# Shaping an antibody against a toxin-antitoxin translational repressor

The target is the cytotoxic translational repressor of a toxin-antitoxin stability system from Candidatus Tagabacteria.

Target sequence: MDRINKFLKSLSLSRRKEIRVLVERILKKDLINLDCKKLRGFSDIYRVRQGKIRIIFQKNIKEKNMIIVIKNRKEGTYKFSKKGP

Starting antibody Fv, with VH and VL each numbered sequentially: VH: QVQLQQSGAELARPGASVKLSCKASGYTFTRYEISWVKQRTGQGLEWIGENALLFGLTYHNEKFRGKATLTADKSSSTAYVQLSSLTSEDSAVYFCARDTDKSALAYWGQGTLVTVSA VL: DVLMTQTPLSLPVSLGDQASISCRSSQSLLDDDGNNYLEWYLQKPGQSPKLLIYKASNRASGVPDRFSGSGSGTDFTLKISRVEAEDLGVYYCFQLLFSPATFGGGTKLEIK

Computed backbone of the complex, before any changes:
Amino acid sequence: MDRINKFLKSLSLSRRKEIRVLVERILKKDLINLDCKKLRGFSDIYRVRQGKIRIIFQKNIKEKNMIIVIKNRKEGTYKFSKKGP
Amino acid sequence: QVQLQQSGAELARPGASVKLSCKASGYTFTRYEISWVKQRTGQGLEWIGENALLFGLTYHNEKFRGKATLTADKSSSTAYVQLSSLTSEDSAVYFCARDTDKSALAYWGQGTLVTVSA
Amino acid sequence: DVLMTQTPLSLPVSLGDQASISCRSSQSLLDDDGNNYLEWYLQKPGQSPKLLIYKASNRASGVPDRFSGSGSGTDFTLKISRVEAEDLGVYYCFQLLFSPATFGGGTKLEIK
């Protein structure tokens, strides 16, 4: 939450619109034609990739999906850390 | 079918506060952002800020810090701007506007006139 | 804040003339996605502003093709190929790349 809010506040108005579209789709479980992959080592954690933007989220069966991280590609990848989300 | 219906004109005294409303219909309220724009009589347009409803965040023009507070009520699909410590400089028409995924101020309310007089 | 400078401030025309309105920004509005985040609005007397152009050159829905936007970076132009009576009013440019979003000062299109 706090990390996501800090990231969003650093962006241009236009870039926030792009992220809004991706987040809304993830929350509605509309993943068709998104570059979405399950993270290795987790049963319910996924990554959506679009341009420089990466969104990591937890898939929930009964509730809305939960956004864990939003970041740029240049920051470290999820691949080097196995400590949990 | 997208519609932004703004509240009626306000007459207020210096030092008071007013809260202006913008009721949205014809779409899912939290899907898009609501901006507020000020226009003094015979003058240009000023962006006050926006409510990024999906994220629960507001973005303000620093010029309006402490003057304008943006809120929203999701259950009534209504966005608000509260203007505090009113002066004659606050006399203006206040517009709300909704964005799209491609553009910023695509749908506009009709405006609310605020008049501040002693 | 990004300063948006419009010229001219007033543009008297005859109906059927071409009109050209300039907007210059104090910082580049070209983002790393290749888009210019510049919009044009028309406000007719007594009305709310209406979006004409988004991303510098794309006409909004319902906007006649006599309106065209061009430019990149810091220099942008709105052209009206044949001015009609319904085109009269005040034109504003608007940037949304930097916070706070800012409008130009306006250009009044009016009859000679």

Every structure and outcome described here comes from a model's prediction, not from an experiment.

## CDR-H2 and CDR-L3

What happens with VH Ala52→Phe and VL Leu97→Lys?

Prediction: A large predicted gain, and both substitutions enter the baseline. The starting antibody cannot be placed reliably on the target, but this candidate can. VH Phe52 rests against target Leu8, Arg16 and Arg20, while VL Lys97 hydrogen-bonds through its backbone to target Ser12. An aromatic ring plausibly suits the leucine and the long arginine stems, though either substitution could be responsible.

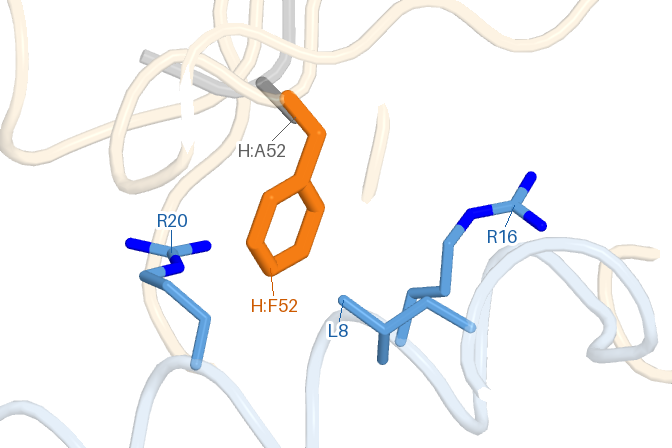
VH Ala52→Phe beside target Leu8, Arg16 and Arg20, with the old side chain gray, the new one orange and target residues blue. These views use one predicted model apiece and draw its polar contacts as dashes; some don't hold up in repeat predictions, and the text doesn't count them.

How does the design respond to VH Glu33→Thr and VL Leu96→Ser?

Prediction: The pair is predicted to be severely damaging. In the baseline, VH Glu33 forms a salt bridge with target Arg20, and VL Leu96 lies against target Leu13 and Ser14. With both the charge and the hydrophobic side chain removed, the model no longer settles on a binding arrangement.

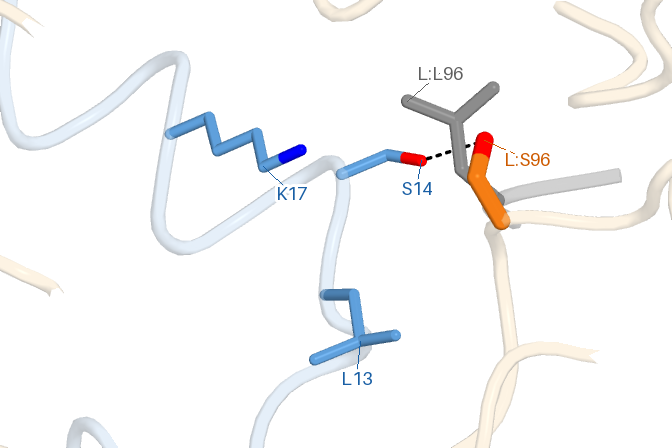
VL Leu96→Ser with target Leu13, Ser14 and Lys17.

What about VH Phe52→Ala, VH Leu57→Ser and VL Leu96→Ile?

Prediction: This candidate is expected to be a weaker binder. VH Ala52 keeps none of the ring's contacts, and VH Ser57 only grazes target Asn5. Nearby, VH Phe55 leaves target Met1 and Ile70 for Arg20. Because VL Ile96 preserves the leucine's contacts, the CDR-H2 changes are the likelier cause.

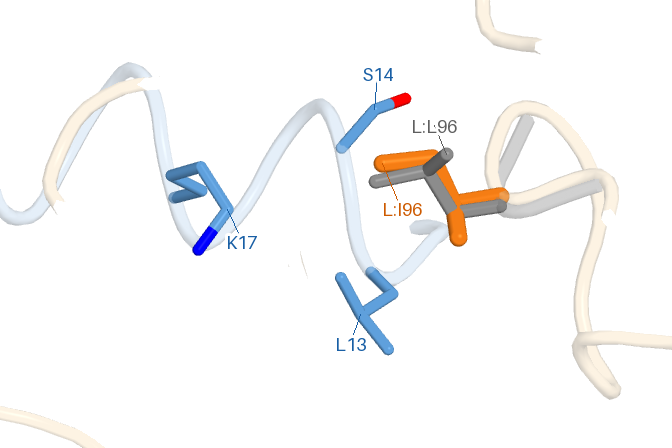
VL Leu96→Ile near target Leu13, Ser14 and Lys17.

Where do VH Phe52→Glu and VL Tyr37→Leu lead?

Prediction: They are predicted to destabilize the complex greatly, leaving it without a dependable structure. Glutamate might seem a natural partner for target Arg16 and Arg20, but it gives up the ring that covers them and Leu8. VL Tyr37, which meets target Ser14, goes too, so the blame cannot be divided.

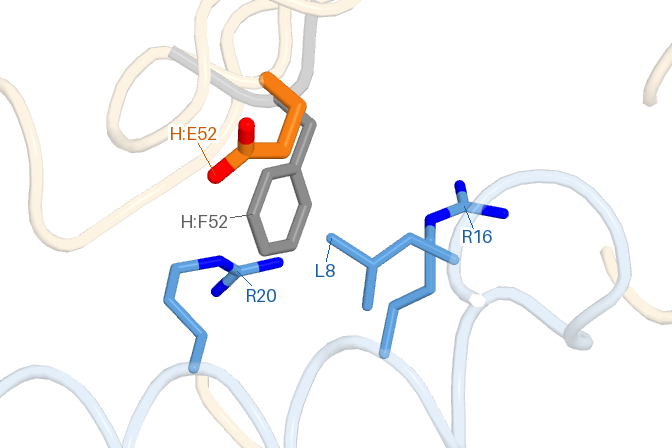
VH Phe52→Glu with target Leu8, Arg16 and Arg20.

## The loops facing target Asn5 to Lys17

What is the effect of VH Thr100→Tyr with VL Tyr37→Gln?

Prediction: The combination is predicted to impair binding. VL Gln37 still meets target Ser14, but VH Tyr100 lacks the threonine's backbone hydrogen bond to target Lys17. That lysine also loses its salt bridge with VH Asp99 and its bond to the VH Ser103 backbone. The new ring makes only marginal contact, apparently too little to compensate.

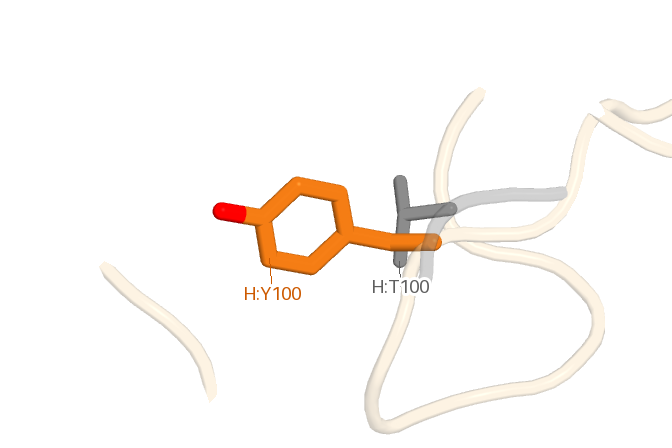
VH Thr100→Tyr, with no target residue near enough to be drawn.

How do VH Tyr32→Asp and VH Tyr59→His fare?

Prediction: A large predicted loss, with no trustworthy placement on the target. VH Tyr32 only brushes target Arg20 in the baseline, whereas VH Tyr59 spreads across target Leu8, Lys9 and Arg16. Shrinking that second ring may therefore be the costlier change.

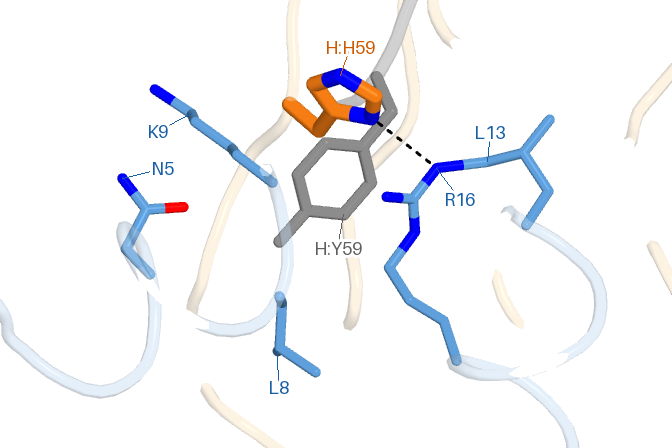
VH Tyr59→His among target Asn5, Leu8, Lys9, Leu13 and Arg16.

What comes of VH Leu57→Phe and VL Leu96→Lys?

Prediction: A weaker binder is expected. VH Phe57 reaches beyond target Asn5 to Met1, Ile4 and Leu8, but VH Phe55 loses target Ile70, and VH Glu50 switches its salt bridge from target Arg16 to Lys17. VL Lys96 keeps the backbone bonds to target Ser14 while bringing positive charge to an already basic stretch. That charge or the rearrangement may outweigh the added packing.

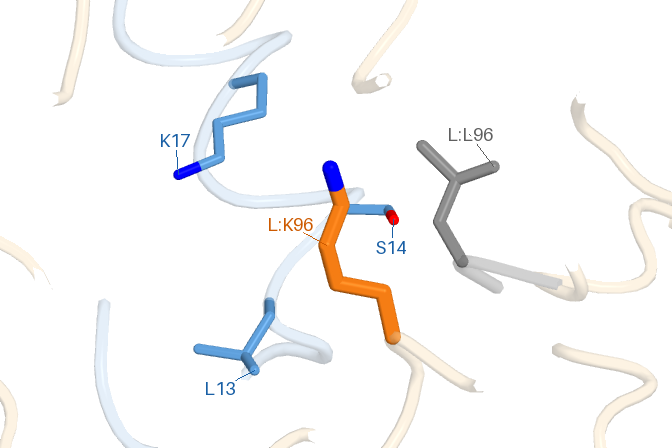
VL Leu96→Lys beside target Leu13, Ser14 and Lys17.

## CDR-H3 and the surface around target Leu13

What do VH Ala104→Met, VL Asp31→Glu and VL Leu96→Tyr do together?

Prediction: They are predicted to be damaging. VH Met104 hardly reaches target Leu13 despite its length. VL Glu31 keeps the salt bridge to target Arg15 and adds a hydrogen bond to Ser14. VL Tyr96 extends to target Lys17 but gives up part of the backbone bonding to Ser14, suggesting that its bulk disturbs the loop's fit.

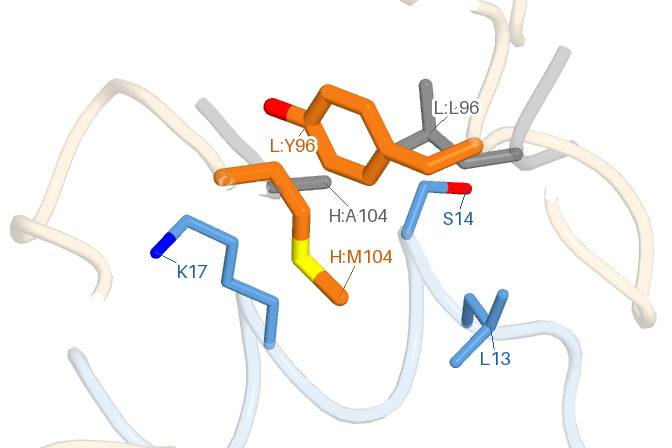
VL Leu96→Tyr and VH Ala104→Met with target Leu13, Ser14 and Lys17.

And VH Lys102→Phe, VH Ala104→Leu and VL Leu96→Gly?

Prediction: These are predicted to improve binding, and all three join the baseline. VH Leu104 sits against target Leu13 and Lys17, which alanine only skimmed. VL Gly96 retains the backbone bonds to target Ser14 and adds bonding to Ser12, while VH Phe102 stays peripheral. One reading is that CDR-H3 takes over the covering of target Leu13 as glycine lets the CDR-L3 backbone fit more closely.

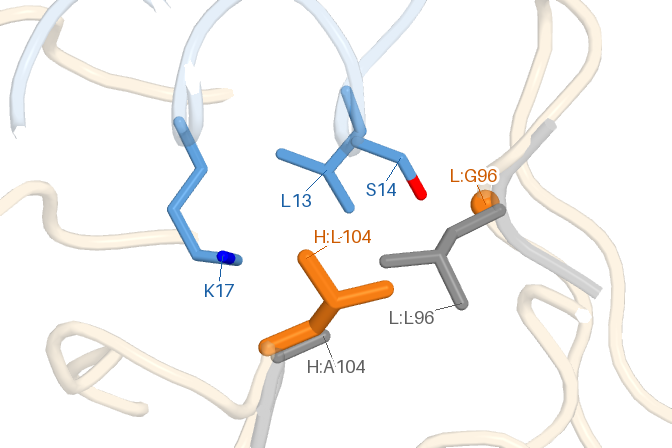
VL Leu96→Gly and VH Ala104→Leu with target Leu13, Ser14 and Lys17.

How does this baseline take VH Leu57→Ser and VH Thr100→Asp?

Prediction: The candidate is expected to be a much weaker binder. VH Asp100 adds a backbone bond to target Lys17, but neighboring VH Asp101 loses its salt bridge to target Arg20. Target Asn5 loses its close contact with VH position 57 and its hydrogen bond to VH Tyr59. Crowding another acid between VH Asp99 and Asp101 may unsettle the loop.

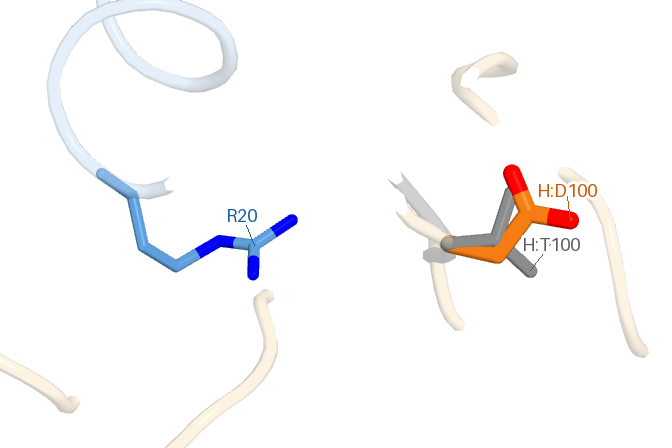
VH Thr100→Asp near target Arg20.

What follows from VH Leu104→Val and VL Asp31→Glu?

Prediction: A predicted loss. VL Glu31 maintains the salt bridge to target Arg15, whereas VH Val104 holds target Leu13 but no longer reaches Lys17. VH Glu50 also loses its packing against target Arg16. Valine is probably too short to span the surface that leucine covers.

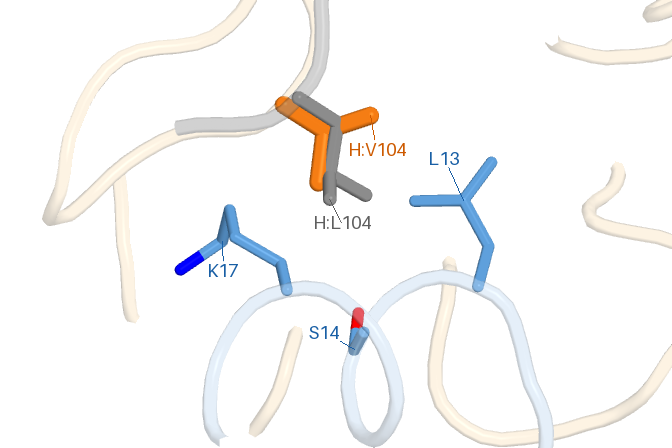
VH Leu104→Val beside target Leu13, Ser14 and Lys17.

What if VH Ser35→Gly, VH Leu104→Met and VL Ser99→Asn arrive together?

Prediction: The set is predicted to impair binding sharply. VH Met104 keeps target Lys17 but lets go of Leu13, which VH Gly35 and Glu50 also fail to hold. VL Asn99 does reach that leucine, at the price of the serine's hydrogen bond to the target Leu11 backbone. Several small disruptions around one hydrophobic residue seem to add up.

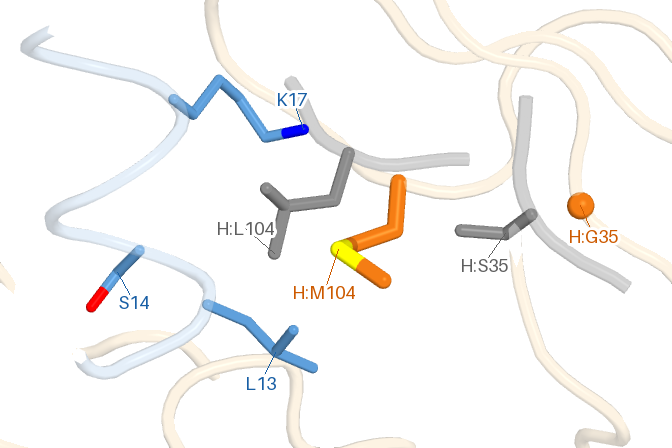
VH Leu104→Met and VH Ser35→Gly with target Leu13, Ser14 and Lys17.

How does VH Leu57→Ser perform alongside VH Leu105→Phe?

Prediction: The pair is predicted to stabilize the complex, and both are carried forward. VH Leu105 has no lasting contact with the target, but phenylalanine reaches target Leu13. VL Gly96 and Lys97 gain backbone bonds to target Leu13 and Ser14, respectively, and VH Ser57 stays against target Asn5. Since that serine also appears in two losing candidates, the new ring is the more plausible contributor, although it is not tested alone.

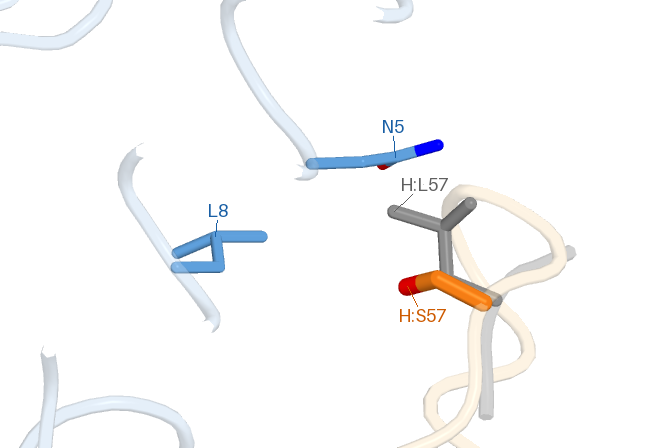
VH Leu57→Ser near target Asn5 and Leu8.

## The VH loops around target Arg16 and Arg20

What results from VH Phe52→Leu and VH Ser57→Leu?

Prediction: They are predicted to be highly damaging, and the bound arrangement becomes uncertain. Earlier baselines accommodate VH Leu57, so suspicion falls on VH position 52. Hydrophobicity alone may not replace a broad, flat ring across target Leu8, Arg16 and Arg20.

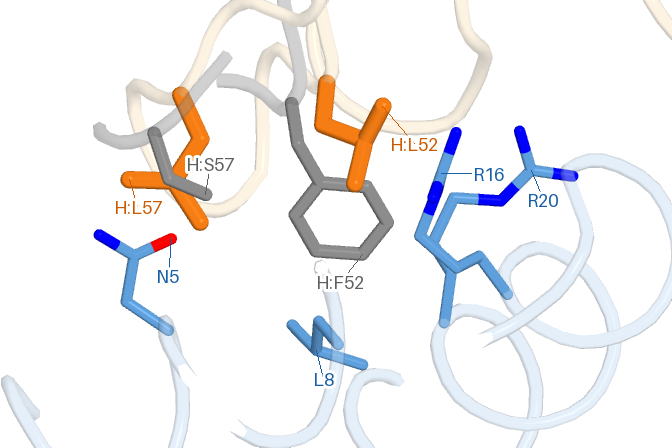
VH Phe52→Leu and VH Ser57→Leu with target Asn5, Leu8, Arg16 and Arg20.

What about VH Arg31→Ser with VH Glu33→Thr?

Prediction: This pairing is predicted to be advantageous and becomes the baseline. VH Arg31 holds a positive charge near target Arg20 and Lys28; serine removes it and bonds to that arginine through its backbone. VH Thr33 gives up the salt bridge to target Arg20, while VH Leu54 gains contact with target Glu24 and VL Asp32 pairs with target Lys52. Relief of repulsion may offset the lost bridge, which could explain why the same threonine accompanies a loss earlier and a gain here.

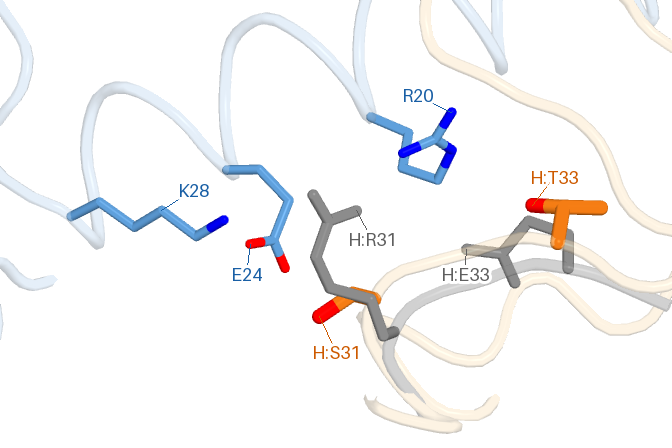
VH Arg31→Ser and VH Glu33→Thr with target Arg20, Glu24 and Lys28.

Where do VH Tyr59→Ser and VH Phe102→Trp take the design?

Prediction: They are predicted to destabilize the complex. VH Ser59 offers a hydrogen bond to target Arg16 in place of the tyrosine's coverage of Leu8, Lys9 and Arg16, and VH Leu54 shifts from target Arg20 and Glu24 to Leu27. VH Trp102 remains at the fringe of target Lys17, so the missing tyrosine ring probably matters more.

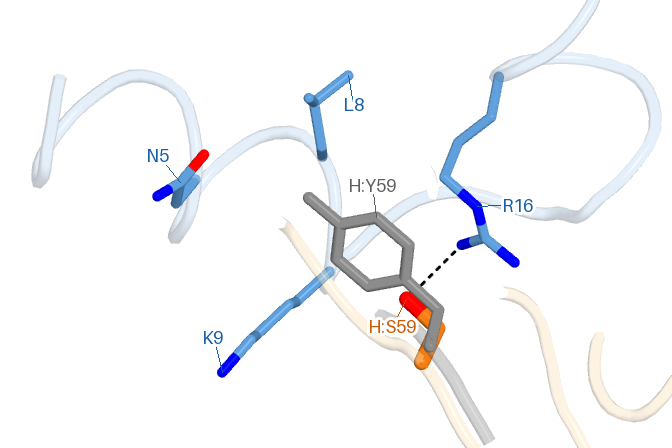
VH Tyr59→Ser among target Asn5, Leu8, Lys9 and Arg16.

What is the effect of VH Asp99→Glu and VH Phe102→Tyr?

Prediction: The pair is predicted to be tolerated, with essentially no change, and the baseline stands. VH Glu99 reproduces the aspartate's contact with target Lys17 and its salt bridge to Arg20. VH Tyr102, like phenylalanine, only glances off the lysine.

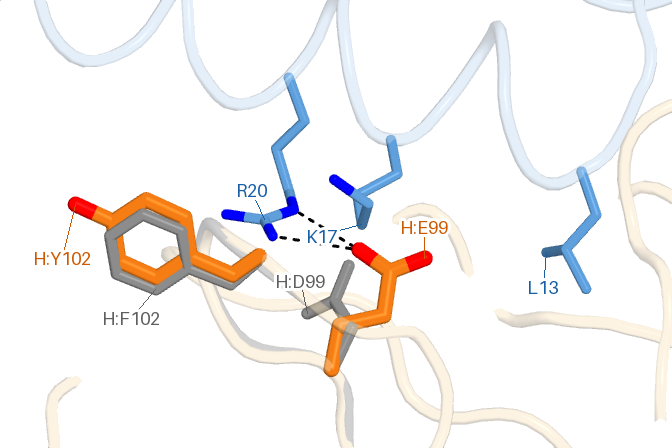
VH Asp99→Glu and VH Phe102→Tyr with target Leu13, Lys17 and Arg20.

## The whole interface

The best design overall carries VH Arg31→Ser, Glu33→Thr, Ala52→Phe, Leu57→Ser, Lys102→Phe, Ala104→Leu and Leu105→Phe, plus VL Leu96→Gly and Leu97→Lys. Its interface is modelled with confidence, and it is expected to be a far stronger binder than the start.

Final sequence: VH: QVQLQQSGAELARPGASVKLSCKASGYTFTSYTISWVKQRTGQGLEWIGENFLLFGSTYHNEKFRGKATLTADKSSSTAYVQLSSLTSEDSAVYFCARDTDFSLFAYWGQGTLVTVSA VL: DVLMTQTPLSLPVSLGDQASISCRSSQSLLDDDGNNYLEWYLQKPGQSPKLLIYKASNRASGVPDRFSGSGSGTDFTLKISRVEAEDLGVYYCFQGKFSPATFGGGTKLEIK

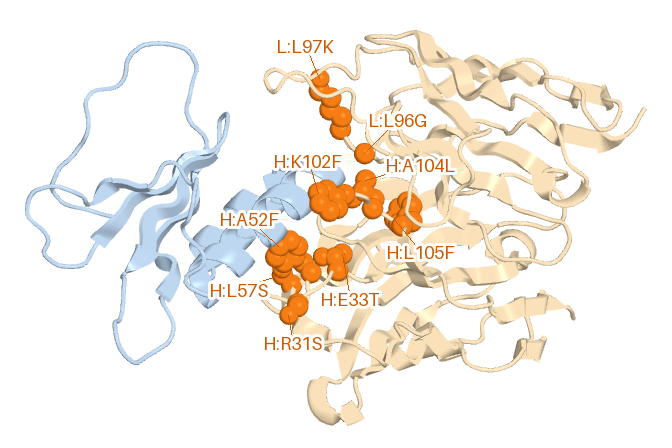
The final complex, with the target pale blue, the binder pale orange and side chains that differ from the start as orange spheres.

The predictions favor aromatic rings at VH 52 and 59, lying across target Leu8 and the neighboring basic side chains, with VH Leu54 and Phe55 extending the hydrophobic surface. They also favor enclosing target Leu13 with VH Trp47, Leu104 and Phe105 and VL Phe94 and Ala101. Of the residues tried at VH 104, only leucine sits firmly against both target Leu13 and Lys17.

Along target Ser12 to Ser14, the favored contacts are backbone hydrogen bonds from VL Gly96 and Lys97. Acids meet the target's positive charges: VH Glu50 pairs with target Arg16, VH Asp99 and Asp101 with target Arg20, and VL Asp31 and Asp32 with target Arg15 and Lys52, respectively.

Because every candidate combines substitutions, the cautions are inferences. The predictions argue against giving up the large rings at VH 52 and 59, shortening VH Leu104, placing positive charge at VH 31 or VL 96, and adding bulk or charge at the expense of existing hydrogen bonds and salt bridges.